The target was a DUF2017 domain-containing protein from Actinomycetota.

Target sequence: MEIIKLEGGLLSINFDETEKELLNDLTQDLLVKLGNEDPQALIPRLFPDAILNEPDLDSEYRAMTAHQLENSHRKALEALNLLTSEKEISLDDLILVIKGLNIIRLELGEELDIDDDSQSPPADDSNHYRLWIVFQYLGQILSQCIEEFERNF

Starting minibinder sequence: SRRLTLREAITTLRIVYRILQKKEKQGVDKEVVRSYYLAQLGAILTALNSKNEEAQEIAQKVLDQIEKLLQ

Folding the sequences together gives this model.
């Protein structure tokens, strides 16, 4: 992936064909999960806990915020799915790309069971190892996009 | 697990901080700002309760920006 500044405050984000296919597949899979009757059960890291030690209060908090979070996630993922094929994007479009990439990484981190103590790739499952490579690569892409956005502040 | 890792919280709050800065320049409704605070409370508390200086700094920047926008 390459980001190029264009005239008039526009940007070009150049995903290769493999990156476009990967992002579109990941985005569509996650949009299906968000459309489930209980998306908090399928992708709980996208609906995180806040009130630790108070499970009943935290459950109420999650219920109160779930609809807003789902709509925000959906908007970002739908935008990312469209923007992978756009030749020129605005800074407002770039923020949606950044949000979508972050959301995908949160879901992959859950699938890989990433936590604060885990820094090593999966050793015993080649599919998990490939997913971990994708997770690391998307982290590099996300970091590049965030740095470019911050450079335009 | 519904818990963000520390790195996930830092990254999310870095994004939120820049979104709030951009919204300040554009003019923003206070209800939208409160909505961001409420939606990101998990990341904020994860970062503030950590021993990680980077996490605490970005969480504080987000809170300061929210406070500024709410007056």
């Amino acid at each position: 992936m390459e980001i190029i500044k264009l005239e008039g405050g526009l940007l070009s984000i150049n995903f290769d064909e493999t990156e476009k296919e990967l992002l579109n597949d990941l985005t569509q899979d996650l949009l299906v999960k968000l459309g489930n009757e209980d998306p908090q059960a399928l992708i709980p890291r996208l609906f995180p806990d806040a009130i630790l030690n108070e499970p009943d209060l935290d459950s109420e908090y999650r219920a109160m915020t779930a609809h807003q979070l789902e709509n925000s996630h959906r908007k970002a993922l739908e935008a990312l799915n469209l923007l992978t094929s756009e030749k020129e994007i605005s800074l407002d479009d770039l923020i949606l790309v950044i949000k979508g990439l972050n959301i995908i990484r949160l879901e992959l981190g859950e699938e890989l069971d990433i936590d604060d103590d885990s820094q090593s790739p999966p050793a015993d499952d080649s599919n998990h190892y490939r997913l971990w490579i994708v997770f690391q690569y998307l982290g590099q892409i996300l970091s590049q996009c965030i740095e470019e956005f911050e450079r335009n502040f | 697990s519904r818990r963000l890792t520390l790195r996930e919280a830092i990254t999310t709050l870095r994004i939120v901080y820049r979104i709030l800065q951009k919204k300040e320049k554009q003019g923003v409704d206070k209800e939208v700002v409160r909505s961001y605070y409420l939606a990101q409370l998990g990341a904020i508390l994860t970062a503030l309760n950590s021993k990680n200086e980077e996490a605490q700094e970005i969480a504080q920047k987000v809170l300061d920006q929210i406070e500024k926008l709410l007056q």

All structures and binding effects described here were computed, and none was measured.

## Design 1: Arg2 and Tyr36

Phenylalanine in place of the binder's Arg2, with threonine in place of Tyr36, gave a far poorer predicted binder. Arg2, in the N-terminal loop, had formed a salt bridge and a backbone hydrogen bond with target Asp49, while Tyr36 in helix 2 had only grazed the target. The variant could not be placed reliably, and the starting sequence remained the template, the best design so far.

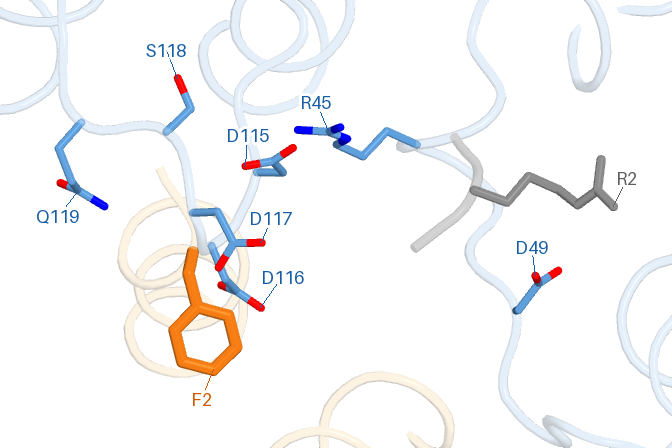
Phenylalanine (orange) in place of Arg2 (gray), overlaid on the template's pose, with target residues including Arg45, Asp49 and Asp115 in blue. Each close-up shows one of several predicted models, with close polar atoms joined by dashes; the text goes by what most predictions agree on, which may be fewer bonds.

## Design 2: Leu4 and Gly42

With phenylalanine in place of Leu4 and tyrosine in place of Gly42, the design was a poorer predicted binder. Loop residue 4 now reached target Arg45 and Leu106 as well as Pro48. In helix 2, where glycine had made little contact, tyrosine covered target Pro48, Asp49 and Ala50. Packing against target Ile146 and Phe149 decreased elsewhere, which may have outweighed these gains.

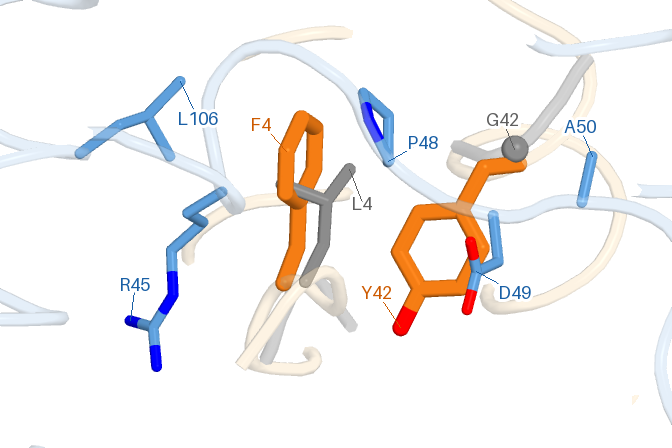
Phenylalanine in place of Leu4 and tyrosine in place of Gly42, with target Arg45, Pro48, Asp49, Ala50 and Leu106.

## Design 3: Arg3 and Arg14

Tyrosine in place of Arg3 and asparagine in place of Arg14 made a much poorer predicted binder. Arg3 had rested against target Leu52, and Arg14 in helix 1 had touched target Ile146 and paired with Glu150. Short, neutral asparagine cannot form that salt bridge, a plausible cost, although no dependable complex emerged to inspect.

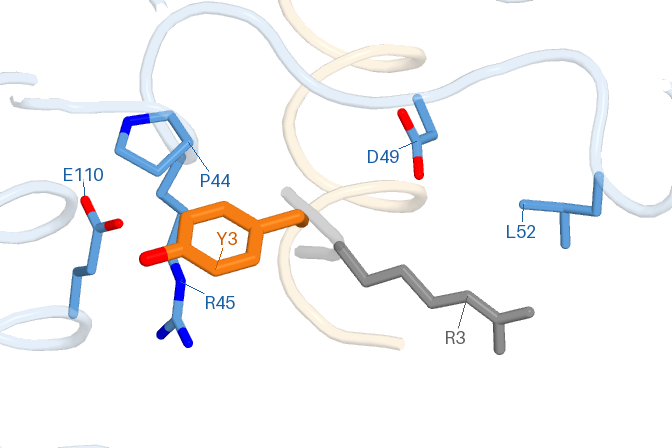
Tyrosine in place of Arg3, overlaid on the template's pose, with target Arg45, Asp49 and Leu52.

## Design 4: Arg2 and Gln21

This design carried threonine in place of Arg2 and tyrosine in place of Gln21, and was a poorer predicted binder. Threonine hydrogen-bonded to target Asp49 but gave up the salt bridge and the packing against target Pro44, Pro48 and Arg62. Tyr21 in helix 1 lay against target Phe153 as glutamine had, so position 2 seemed the likelier cause.

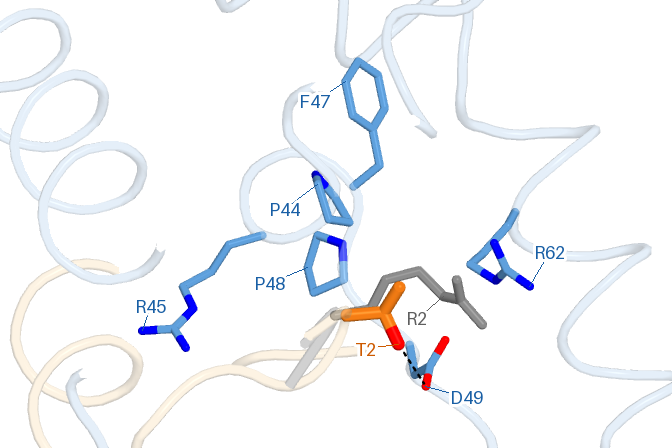
Threonine in place of Arg2, with target Pro44, Pro48, Asp49 and Arg62.

## Design 5: Thr11 and Arg18

Lysine in place of Thr11 and tyrosine in place of Arg18, both in helix 1, produced a far poorer predicted binder. Arg18 had lain against target Phe149 and formed a salt bridge with Glu150. Thr11 had sat near target Leu142 and Ile146, greasy surroundings that may suit a charged lysine badly. The variant's binding mode was too uncertain to check this.

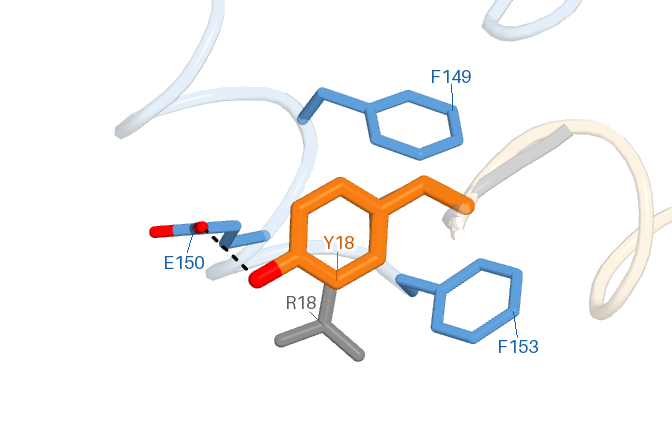
Tyrosine in place of Arg18, with target Phe149, Glu150 and Phe153.

## Design 6: Arg2 and Thr5

Putting valine in place of Arg2 and tyrosine in place of Thr5 yielded a much poorer predicted binder. Valine lacks the reach and charge that arginine had brought to target Asp49, and tyrosine added bulk where Thr5 had met target Asp115. Either loop substitution could have been responsible, and no trustworthy arrangement of the two chains was found.

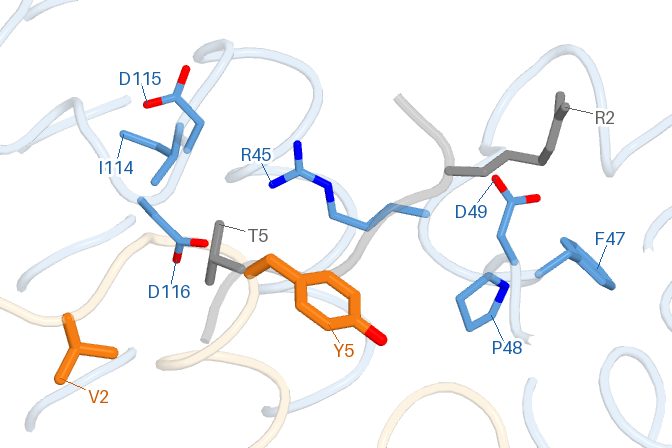
Valine in place of Arg2 and tyrosine in place of Thr5, overlaid on the template's pose, with target Pro48, Asp49, Asp115 and Asp116.

## Design 7: Lys25 and Ala39

Phenylalanine in place of Lys25, with glutamine in place of Ala39, gave a far better predicted binder. In the loop after helix 1, Phe25 settled against target Phe153, which lysine had only brushed. In helix 2, the longer Gln39 kept alanine's contact with target Leu69 and extended to Gln68. The binder's Ser1, Arg3 and Arg7 also gained hydrogen bonds involving the backbone. Fuller packing at either site may have helped, and both substitutions entered the template.

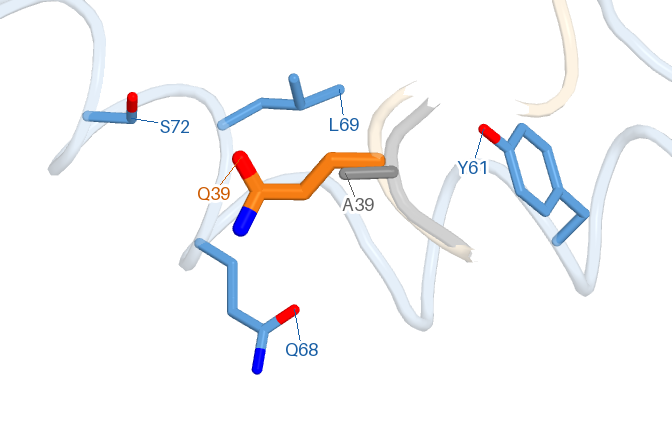
Glutamine in place of Ala39, with target Tyr61, Gln68, Leu69 and Ser72.

## Design 8: Ser1 and Phe25

With leucine in place of Ser1 and lysine in place of Phe25, the design was a poorer predicted binder than the new template. Ser1 had hydrogen-bonded to target Arg45 and Glu110, whereas leucine found no lasting contact, and neighbouring Arg2 lost its salt bridge. The restored lysine still lay against target Phe153, so the decline may have come from the N-terminus as much as from losing the aromatic ring.

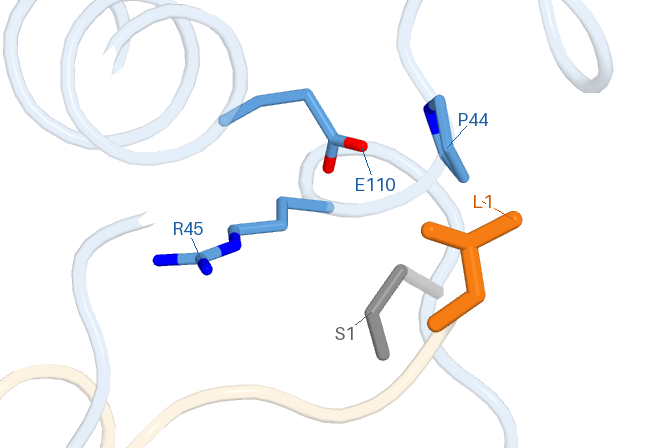
Leucine in place of Ser1, with target Pro44, Arg45 and Glu110.

## Design 9: Arg2 and Leu38

Glutamate in place of Arg2 and methionine in place of Leu38 made a far poorer predicted binder. Leu38 in helix 2 had touched target Met64, and methionine preserved its hydrophobic character. Reversing the charge beside target Asp49 was the harsher change, but without a reliable structure, repulsion remained an inference.

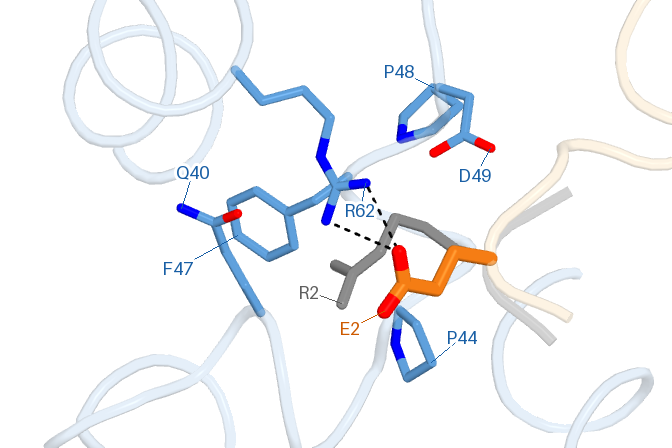
Glutamate in place of Arg2, with target Pro44, Pro48, Asp49 and Arg62.

## Design 10: Arg2 and Leu45

Glutamate in place of Arg2 was next paired with methionine in place of Leu45, and the result was a much poorer predicted binder. No convincing complex was obtained. Leu45 in helix 2 had scarcely reached target Ala50, so suspicion fell mainly on the glutamate shared with the previous design.

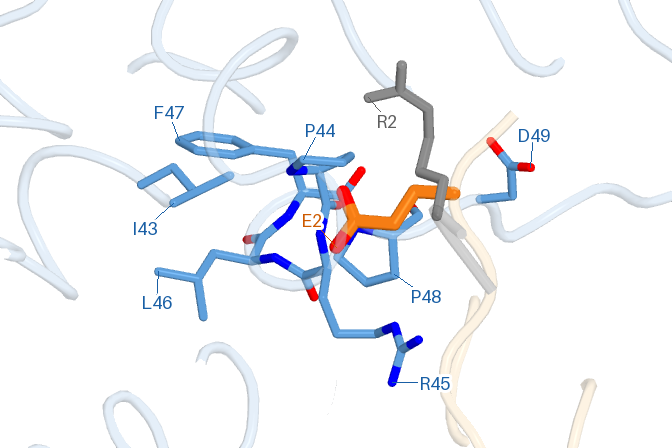
Glutamate in place of Arg2, overlaid on the template's pose, with target Pro44, Arg45, Pro48 and Asp49.

## Design 11: Arg2 and Gly42

Methionine in place of Arg2 and serine in place of Gly42 produced a poorer predicted binder. Methionine retained contact with target Pro44 and the backbone hydrogen bond to Asp49, but lost the salt bridge and arginine's wider packing. Serine met target Pro48 and Ala50 and hydrogen-bonded to the Asp49 backbone, apparently too little to compensate.

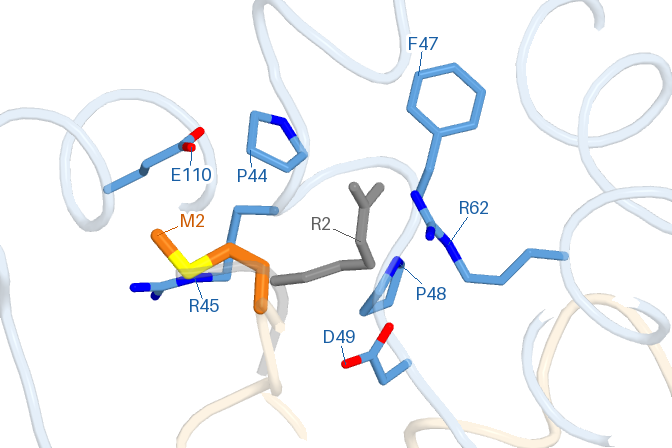
Methionine in place of Arg2, with target Pro44, Phe47, Pro48, Asp49 and Arg62.

## Design 12: Arg14 and Leu38

The design with alanine in place of Arg14 and tyrosine in place of Leu38 was a poorer predicted binder. Alanine reached neither of arginine's target partners, Ile146 and Glu150. Tyr38 kept a backbone hydrogen bond to target Tyr61 but, despite its size, lost leucine's contact with Met64. Both losses could have contributed.

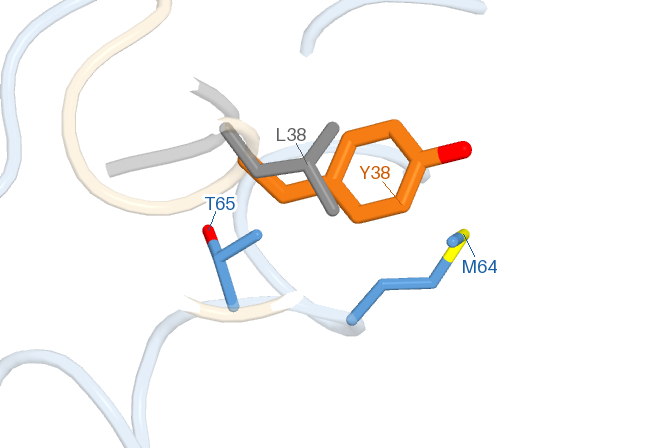
Tyrosine in place of Leu38, with target Met64 and Thr65.

## Design 13: Glu8 and Arg18

Aspartate in place of Glu8 and tyrosine in place of Arg18 gave a comparable predicted binder. The shorter acid in helix 1 switched its salt bridge from target Arg45 to Arg105. Tyr18 traded the salt bridge with target Glu150 for a hydrogen bond, stayed against Phe149 and Phe153, and added Ile95. Its tolerance here suggested that Lys11 had been the problem in design 5, although the templates differed. Neither substitution was carried forward.

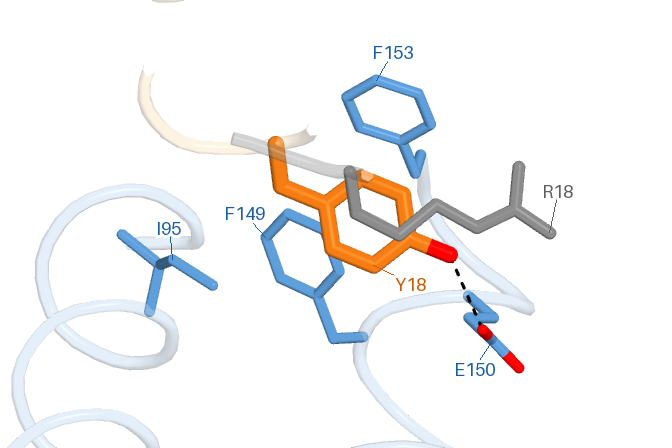
Tyrosine in place of Arg18, with target Ile95, Phe149, Glu150 and Phe153.

## Design 14: Arg2 and Gln39

With tyrosine in place of Arg2 and threonine in place of Gln39, the design became a far poorer predicted binder. Tyrosine could not supply a positive charge for target Asp49, and threonine was probably too short to span target Gln68 and Leu69. The variant's position on the target was unresolved, leaving both explanations open.

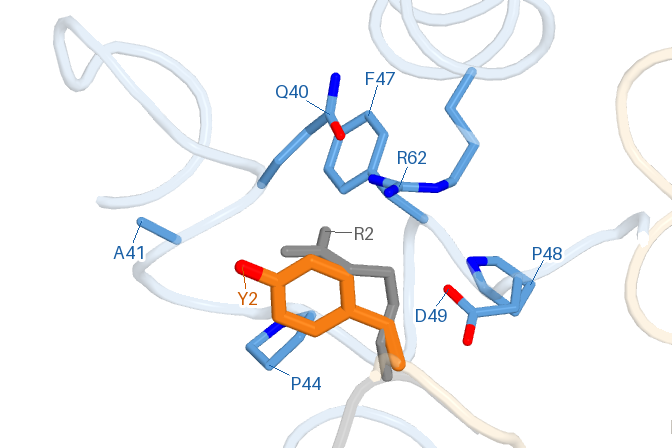
Tyrosine in place of Arg2, with target Pro44, Phe47, Asp49 and Arg62.

## Design 15: Ile15 and Gln39

Methionine in place of Ile15 and asparagine in place of Gln39 yielded a much poorer predicted binder. Ile15 in helix 1 had nestled among target Ile98, Asn102 and Ile146; methionine kept only Ile98 and picked up Lys99. Asparagine, one carbon shorter than glutamine, lost target Gln68, and the binder's Arg18 lost its salt bridge. Shape and length seemed to matter even when the chemistry stayed similar.

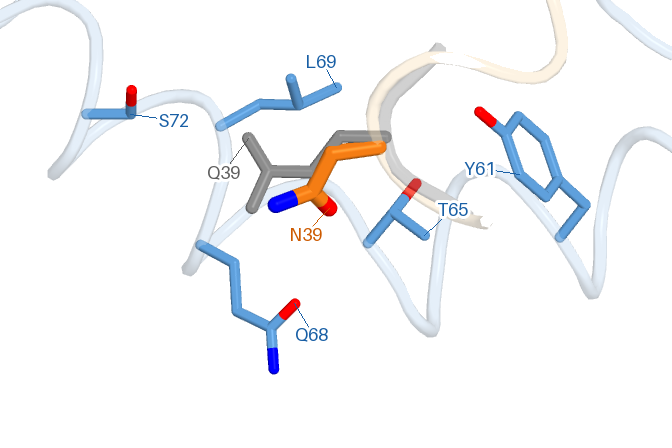
Asparagine in place of Gln39, with target Tyr61, Thr65, Gln68 and Leu69.

## Design 16: Lys22 and Gly42

This design carried tyrosine in place of Lys22 and proline in place of Gly42, and was a better predicted binder. Tyr22, just past helix 1, exchanged lysine's salt bridge with target Asp92 for a hydrogen bond, kept Ile95, Phe149 and Phe153, and added Leu91. A ring tipped with a hydroxyl plausibly suited this hydrophobic patch with its acidic edge. Proline fitted against target Pro48, Asp49, Ala50 and Tyr61, a surface glycine had hardly used. Their contributions could not be separated, and both joined the template.

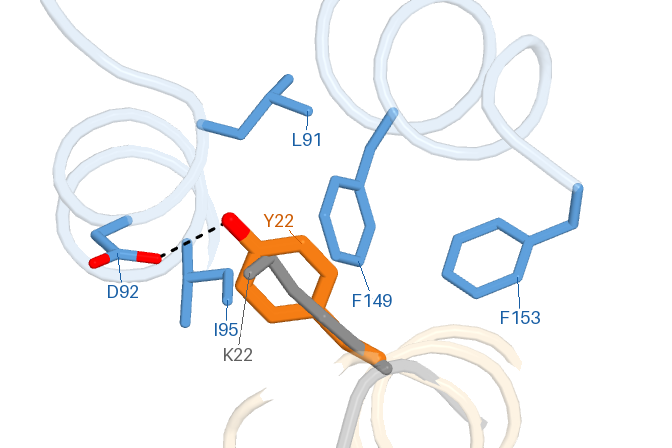
Tyrosine in place of Lys22, with target Leu91, Asp92, Ile95, Phe149 and Phe153.

## Design 17: Arg14 and Pro42

Asparagine in place of Arg14, with valine in place of Pro42, made a far poorer predicted binder. Valine touched the same target residues as proline, whereas asparagine lost target Ile146 and Glu150 and found no stable replacement. This pointed to position 14, though proline's rigidity may also have mattered.

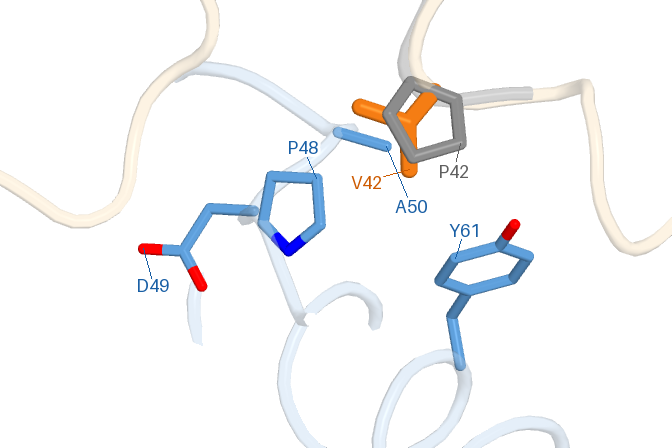
Valine in place of Pro42, with target Pro48, Asp49, Ala50 and Tyr61.

## What the predictions favored

Design 16 was the best overall, a far better predicted binder than the start, with a confidently modelled interface. It carried the substitutions to Tyr22, Phe25, Gln39 and Pro42.

Final sequence: SRRLTLREAITTLRIVYRILQYKEFQGVDKEVVRSYYLQQLPAILTALNSKNEEAQEIAQKVLDQIEKLLQ

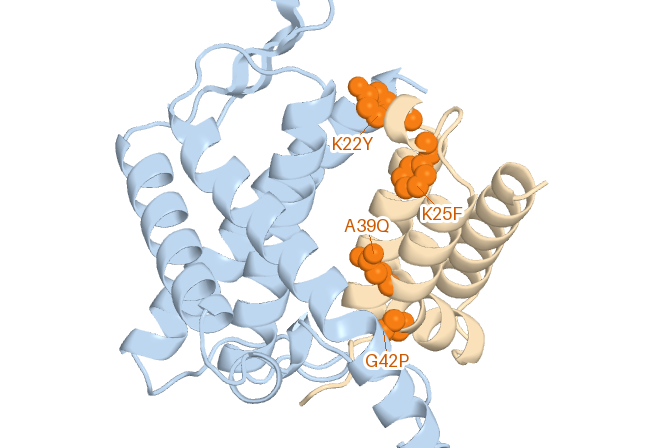
The final complex, with the target in pale blue, the binder in pale orange and the side chains that differ from the start as orange spheres.

Because substitutions came in pairs, preferences at single positions were inferred. The predictions favored long, positive side chains at binder positions 2 and 14, facing target Asp49 and Glu150: every design that replaced either arginine fared worse. Along helix 1 and the following loop, they favored branched, hydrophobic Ile15 against target Ile98 and Ile146, arginine or tyrosine at 18, and tyrosine at 22 against the patch around target Phe149. Phe25 accompanied a large gain, but was not among the final design's steady contacts. In helix 2, they favored leucine at 38, glutamine's reach at 39 and compact proline at 42.

The changes to avoid were an acidic or neutral residue at 2, a short side chain at 14 or 39 and, less certainly, lysine at 11, methionine at 15 or leucine at 1. Added packing was favored when the binder also kept its arginines at 2 and 14, and even then, more contacts did not always mean a better predicted binder.